Researcher: The target is a NUDIX domain-containing protein from Clostridium: MAKRRSKEVRVLSKLRARAIIPYEECILLIHRIREEQGAKLDYYVFPGGGVEDGENEEQCVIREVYEELGIDIKVCREIYRLRNNGEVEIFFLAEYIGGEIGTGNGAEFLCKDNGVYIPTIVPINKLKDIPLIDVVRDTLVSDLYRYKRFDCIKKREL

The starting nanobody, numbered sequentially along its chain, is: QVQLQESGGGLVQAGGSLRLSCAASGSIFSISIMGWYRQAPGKQRELVAAIVSSGTPAYANSVKGRFTISRDNAANTVYLQMNSLKPEDTAVYYCNVLQDRGSSGSEDYWGQGTQVTVSS

Computed backbone of the complex, before any changes:
Amino acid sequence: MAKRRSKEVRVLSKLRARAIIPYEECILLIHRIREEQGAKLDYYVFPGGGVEDGENEEQCVIREVYEELGIDIKVCREIYRLRNNGEVEIFFLAEYIGGEIGTGNGAEFLCKDNGVYIPTIVPINKLKDIPLIDVVRDTLVSDLYRYKRFDCIKKREL
Amino acid sequence: QVQLQESGGGLVQAGGSLRLSCAASGSIFSISIMGWYRQAPGKQRELVAAIVSSGTPAYANSVKGRFTISRDNAANTVYLQMNSLKPEDTAVYYCNVLQDRGSSGSEDYWGQGTQVTVSS
Repeated sequence: MAKRRSKEVRVLSKLRARAIIPYEECILLIHRIREEQGAKLDYYVFPGGGVEDGENEEQCVIREVYEELGIDIKVCREIYRLRNNGEVEIFFLAEYIGGEIGTGNGAEFLCKDNGVYIPTIVPINKLKDIPLIDVVRDTLVSDLYRYKRFDCIKKREL
Repeated sequence: QVQLQESGGGLVQAGGSLRLSCAASGSIFSISIMGWYRQAPGKQRELVAAIVSSGTPAYANSVKGRFTISRDNAANTVYLQMNSLKPEDTAVYYCNVLQDRGSSGSEDYWGQGTQVTVSS
């Protein structure tokens, strides 16, 4: 058997990585719009996605942010980790270091599998007012209220 | 793997109501869309209703005002309340979970389907 059944192998098989990217008094998000048969879904997510073969979670989030937002980031540290039935989703605090926001090459036209991805800059004080569906939204809002600065937020496993 | 277990289908007279349920097992994380599709004989599968993890629903034009979708995130269960049923609602109804994988696309998971038959 080539594959080893260890804790690290089980975690990596279903691993996702996302970035929390402060920008001035805002955060960079992805606005998703999907429409089918007159039904319209309109929501926001943190940029990121699934870890692919041959990369680790930091490489994944750098790749996904470049593809979705067209920017270069420096991964600062993990601040949230979600575990559910062998799947892990990691949220990294990341620093915008280059590129032009909104120049990604993600899917820009509607199709049945992807929908529309719109890079969006959202004020921090509006985060609870938009349909940001990532489960860490409320935790992040609470942590920013408590710690005042992103670099002061204590790492949490949720 | 997400596994879906559907219930609540059956035979009902026109004007009647049914409530469909679908429990999802396995890992459903931050970004998931749960929903219902239907397929009548000789027709393509079509979206009926979908709901994101935050609870915001969306409905196909053909069912607006008659059907209501809801979800229980703690139970990973989605419901479809179907009121004022018409014979043209007769179809196999499929539960669907869509997990958004970012720029890599999406993953779909489907139930086996449950028959809804509306007699005139």

Modeller: Every structure and binding effect discussed here is computed, not measured.

Researcher: Does G55Q/P57T improve predicted binding to the target?

Modeller: Yes, and this design becomes the parent. Neither CDR2 position holds a steady contact beforehand, and afterwards only Gln55 grazes target Lys128 and Arg137. The nanobody shifts, bringing its Ala50 against target Leu41 and its Asp100 backbone to target Arg18, while CDR1 gives up hydrogen bonds to target Asn84 and Asn85. The gain may come from this repositioning.

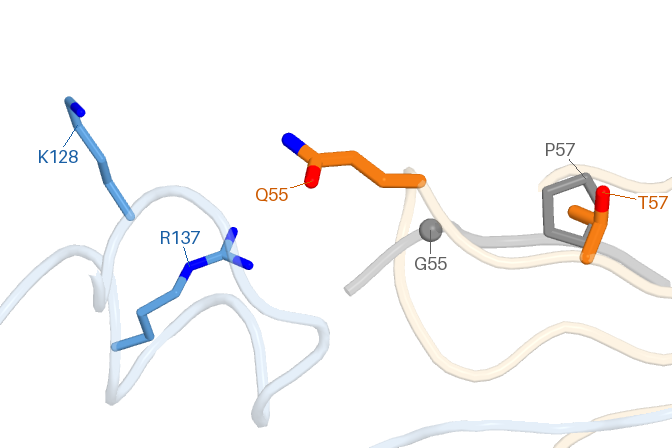
G55Q/P57T is shown with target Lys128 and Arg137, with old side chains gray, new ones orange and target residues blue. Here and below, any dashes link polar atoms that lie close in one sampled model; the text goes by what most predictions agree on, which may be fewer bonds.

Researcher: Tell me if S30Q/D100N compromises binding.

Modeller: Yes, predicted binding is badly compromised. In the parent, Ser30 hydrogen-bonds to target Arg16 and Glu89, and Asp100 forms salt bridges with target Arg18 and Arg32. The swaps lengthen one side chain and neutralize the other, but the variant cannot be placed reliably, so its contacts are unknown.

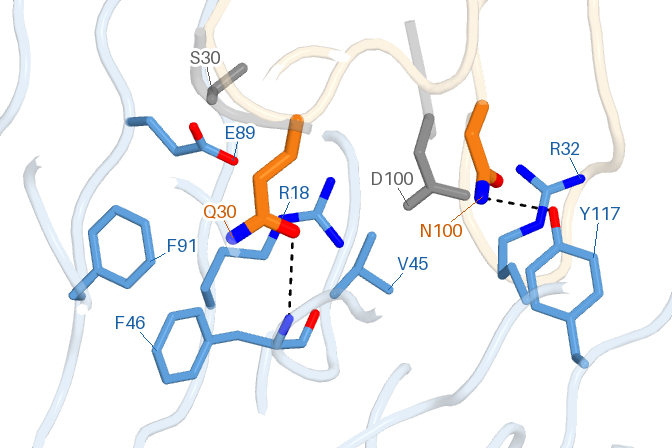
S30Q/D100N is shown with target Arg18, Arg32, Glu89 and Tyr117.

Researcher: Would D100L/S103A be a stronger or a weaker candidate for binding?

Modeller: Much weaker, the predictions suggest, with no dependable pose. Leucine cannot make the salt bridges of binder Asp100, and alanine lacks the hydroxyl that binder Ser103 offers target Glu64 and Glu67. Either loss could contribute.

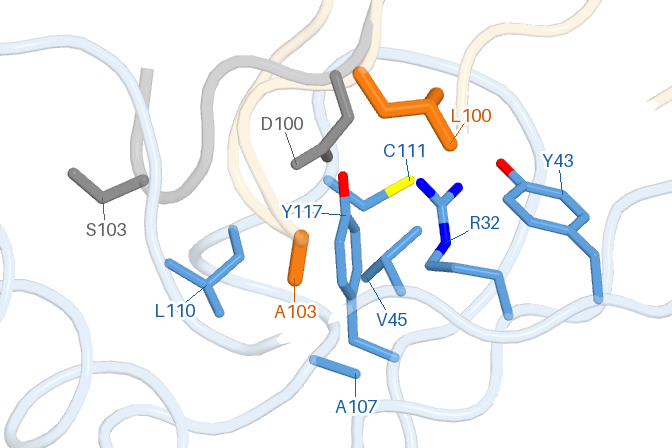
D100L/S103A appears with target Arg32, Tyr43, Ala107 and Tyr117.

Researcher: Does S30G/D100T improve binding?

Modeller: No, it makes predicted binding far worse, and the pose is uncertain. Glycine removes the binder hydroxyl that reaches target Glu89, while threonine offers no charge to target Arg18 and Arg32. The two effects cannot be separated.

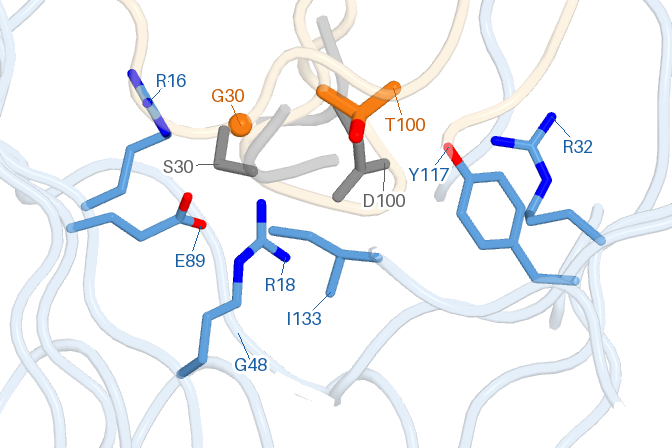
S30G/D100T is drawn with target Arg16, Arg18, Arg32 and Glu89.

Researcher: Tell me if S27E/S103D compromises binding.

Modeller: Yes, severely, in the prediction. The pose moves, and binder Glu27 meets target Asn84. Binder Asp103 pairs with target Arg16, abandoning the serine's hydrogen bonds to target Glu64 and Glu67. Those glutamates plausibly repel a carboxylate, though the swap at 27 may share the blame.

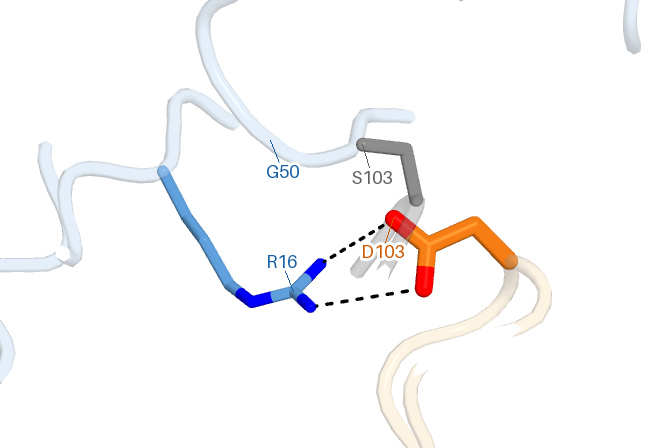
S103D is shown with target Arg16 and Gly50.

Researcher: Would S27D/L98I make a stronger or a weaker candidate?

Modeller: A far weaker one, as modelled. The parent's Ser27 only brushes target Asn84 and Glu87, and its Leu98 only brushes target Arg34. An acid near Glu87 may be unwelcome, but without a trustworthy pose the contacts cannot explain the drop.

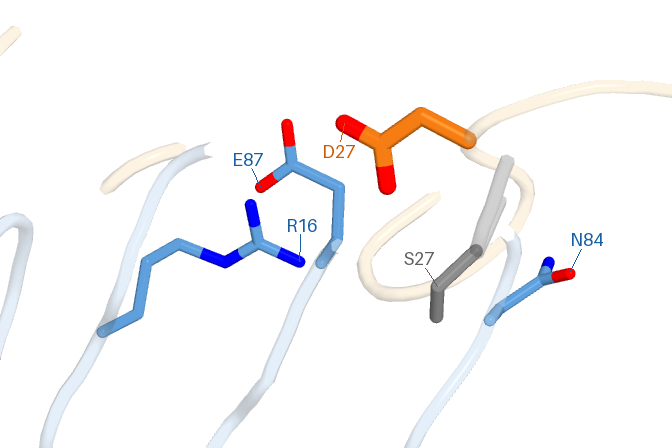
S27D appears with target Arg16, Asn84 and Glu87.

Researcher: Does F29S/I31N improve binding to the target?

Modeller: Yes, predicted binding improves, and this is the new parent. In CDR1, Phe29 hardly reaches target Ile133, whereas Ser29 rests against target Arg16. Binder Asn31 keeps the isoleucine's contact with target Val45. The pose adjusts, bringing binder Thr56 to target Tyr43 and binder Asn76 to target Asn85, at the cost of some packing around target Leu41. Polar residues may suit this charged neighborhood, but neither swap is tested alone.

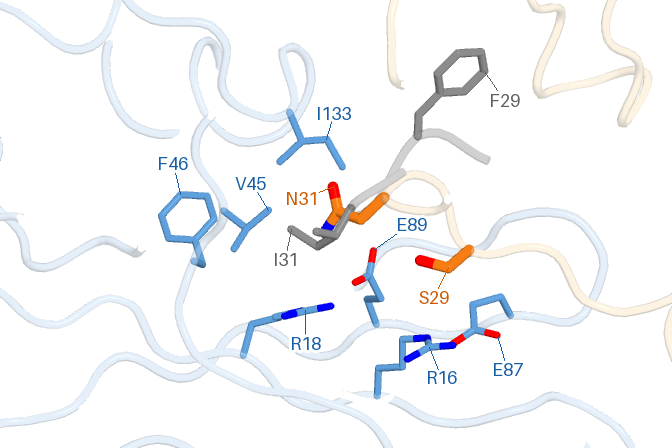
F29S/I31N is drawn with target Arg16, Val45 and Ile133.

Researcher: Tell me if I33H/S106P compromises binding.

Modeller: Yes, computed binding falls sharply. Binder Ile33 lies against target Leu41, and histidine keeps that contact while adding hydrogen bonds to target Arg34 and Tyr43. Binder Pro106 still touches target Asn114 but loses the serine's hydrogen bond to it. Burying a polar ring or stiffening CDR3 may cost more than the new bonds return.

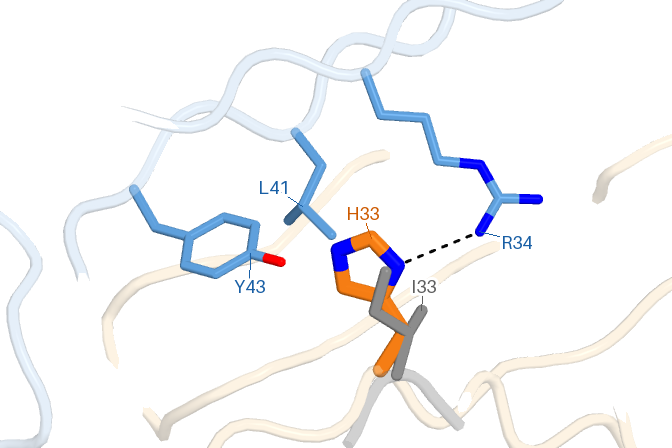
I33H is shown with target Arg34, Leu41 and Tyr43.

Researcher: Would D100Y/S103A be a stronger or a weaker candidate?

Modeller: Neither; it seems equivalent in the prediction, so the parent stays. Binder Tyr100 gives up the salt bridge to target Arg32, but leans on target Tyr117 and hydrogen-bonds to target Glu68. Binder Ala103 loses its side-chain bonds, yet its backbone bonds to target Glu64, Ala107 and Glu108. So in this parent neither the charge nor the hydroxyl is indispensable, perhaps because the new contacts compensate.

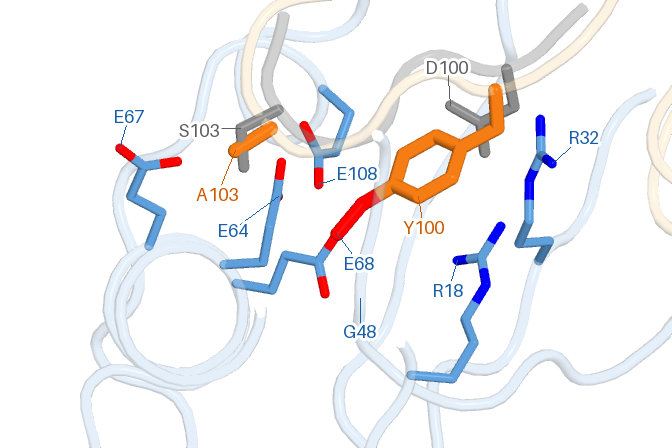
D100Y/S103A appears with target Arg32, Glu64, Glu68 and Glu108.

Researcher: Does I33L/L98F improve binding?

Modeller: No, it makes modelled binding much worse. Binder Leu33 adds target Arg34 to its Leu41 contact, and binder Phe98 reaches target Arg32 and Asn114. Elsewhere, hydrogen bonds from binder Ser30 to target Glu89 and from binder Leu47 to target Gln37 disappear, although others form. The new shapes may disturb the wider fit.

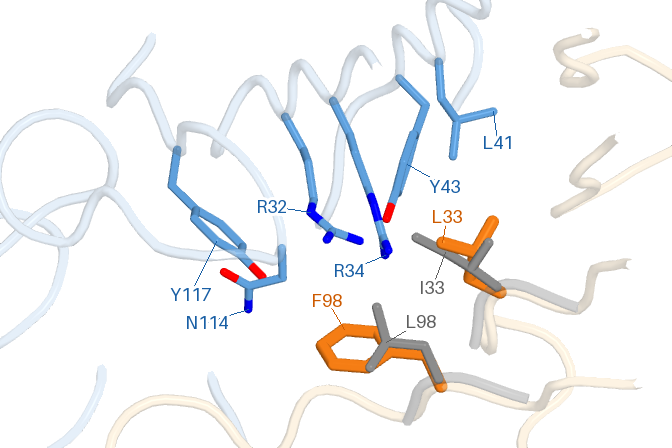
I33L/L98F is drawn with target Arg32, Arg34, Leu41 and Asn114.

Researcher: Tell me if Q99N/E107D compromises binding.

Modeller: It doesn't; it strengthens predicted binding, and the design becomes the parent. Each swap shortens a CDR3 side chain by one carbon while keeping its chemistry. Asn99 skims target Arg16 as glutamine does, and Asp107 loses a faint contact with target Lys14. These contacts do not explain the gain.

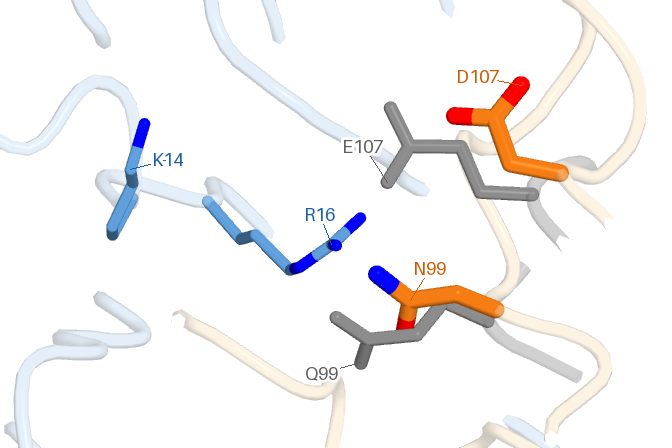
Q99N/E107D is shown with target Lys14 and Arg16.

Researcher: Would I33P/R101N be a stronger or a weaker candidate?

Modeller: Much weaker, by the prediction. Binder Pro33 touches target Tyr43 as well as Leu41, and binder Asn101 is as loosely engaged as the arginine. However, binder Ser30 trades target Glu89 for Asn84, and binder Ser104 loses its hydrogen bond to target Glu52. Proline's constrained backbone might spread a change across the interface.

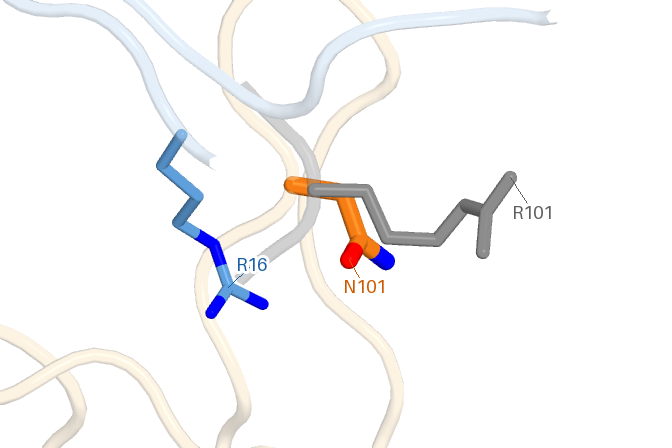
R101N appears with target Arg16.

Researcher: Does V52I/A58D improve binding?

Modeller: No, predicted binding is worse. Binder Ile52 extends beyond target Tyr43 to Pro131 and Ile133. But where binder Ala58 nestles against target Ala39, Lys40 and Leu41, aspartate only grazes the lysine. The pose shifts, and binder Tyr37 loses its hydrogen bond to target Glu36. A charged group may fit poorly in alanine's snug site.

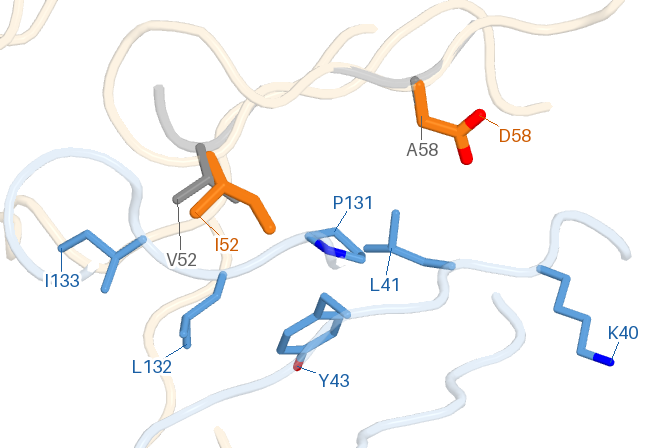
V52I/A58D is drawn with target Lys40, Leu41, Tyr43, Pro131 and Ile133.

Researcher: Tell me if V52I/R101N compromises binding.

Modeller: Yes, binding is expected to weaken. Binder Ile52 stays on target Tyr43, and binder Asn101 turns glancing contacts into hydrogen bonds with target Arg16 and Gly50. Meanwhile, binder Thr56 leaves Tyr43, and binder Asp100 switches its salt bridge from target Arg18 to Arg32. No single cause stands out.

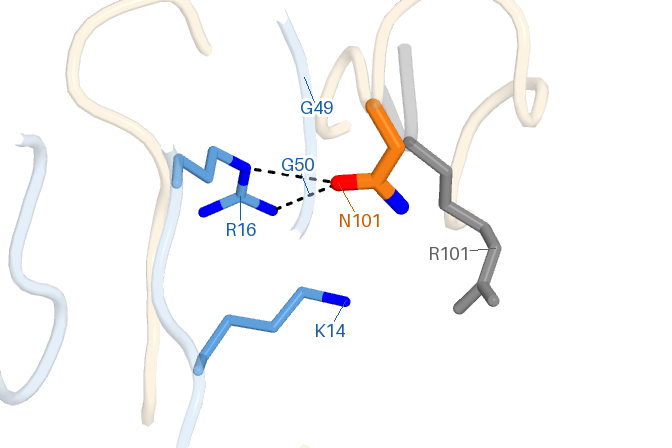
R101N is shown with target Lys14, Arg16, Gly49 and Gly50.

Researcher: Would S29T/S30D be a stronger or a weaker candidate?

Modeller: Far weaker, as computed. Binder Thr29 keeps the contact with target Arg16. Binder Asp30 loses the serine's bond to target Glu89, instead bonding to target Asn84 and lying against target Leu82 and Ile133. Repulsion from the glutamate and a charge beside nonpolar residues are plausible costs.

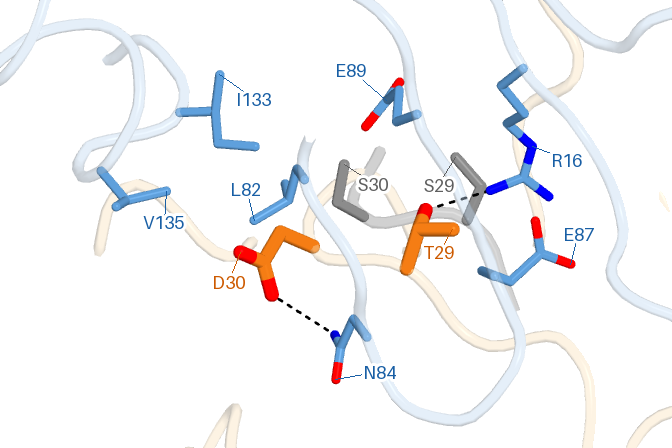
S29T/S30D appears with target Arg16, Leu82, Asn84, Glu89 and Ile133.

Researcher: Does V52I/S54N improve binding?

Modeller: No, it makes predicted binding far worse. Binder Ile52 touches target Leu41 as well as Tyr43, while position 54 has no lasting contact either way. Packing is lost between binder Thr56 and target Tyr43, and between binder Tyr37 and target Glu36. Extra bulk at 52 may unsettle the fit, though the contacts hardly explain so large a drop.

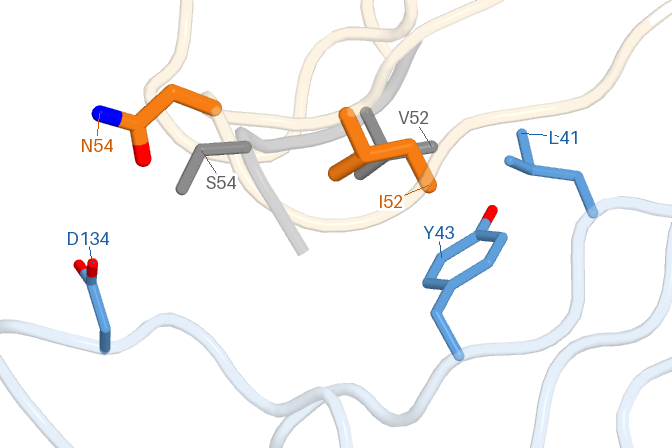
V52I/S54N is drawn with target Leu41, Tyr43 and Asp134.

Researcher: Tell me if L98M/S104K compromises binding.

Modeller: No, predicted binding is intact but about the same, so the parent stays. Binder Met98 sits more closely against target Arg34 than leucine does, and binder Lys104 replaces a hydrogen bond to target Glu52 with a salt bridge. The cost of stripping water from the charges may offset their attraction.

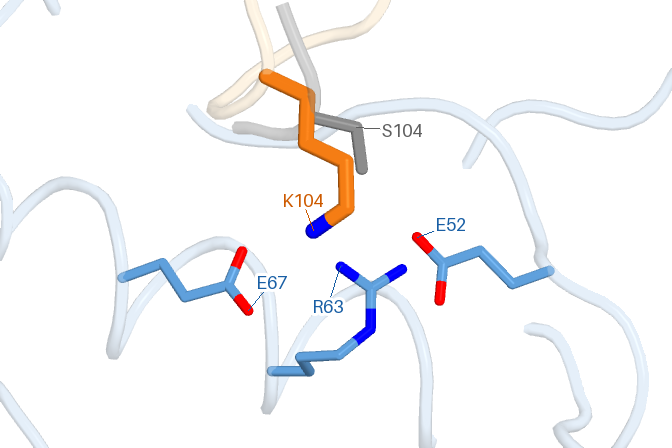
S104K is shown with target Glu52, Arg63 and Glu67.

Researcher: Which design is best overall?

Modeller: The one carrying G55Q/P57T, F29S/I31N and Q99N/E107D. It is predicted to bind far better than the start, with moderate confidence in its interface. Its sequence is: QVQLQESGGGLVQAGGSLRLSCAASGSISSNSIMGWYRQAPGKQRELVAAIVSSQTTAYANSVKGRFTISRDNAANTVYLQMNSLKPEDTAVYYCNVLNDRGSSGSDDYWGQGTQVTVSS

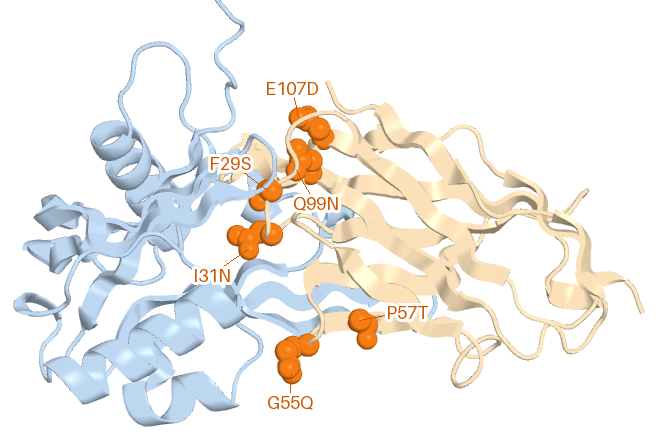
The whole final complex has the target pale blue, the binder pale orange and the side chains that differ from the start as orange spheres.

Researcher: What does this target want from a binder?

Modeller: The predictions favor small polar residues in CDR1: Ser27 at target Glu87, Ser29 at target Arg16, Asn31 at target Val45 and especially Ser30 at target Glu89.

Around target Leu41 and Tyr43, they favor compact, uncharged side chains, namely the binder's Ile33, Val52, Thr56 and Ala58. Framework Tyr37 and Leu47 support these by holding target Glu36 and Gln37.

In CDR3, they favor partners for charged groups: Asp100 at target Arg18, Ser103 at target Glu64 and Glu67, and Ser104 at target Glu52. D100Y/S103A and L98M/S104K are tolerated without clear gain.

They disfavor designs with acids at binder positions 27, 30, 58 or 103, with histidine, leucine or proline at 33, with isoleucine at 52, or with asparagine, leucine or threonine at 100. These swaps all come in pairs, so individual blame is an inference. Extra local contacts often accompany worse predicted binding, so the fit of the whole interface is the better guide.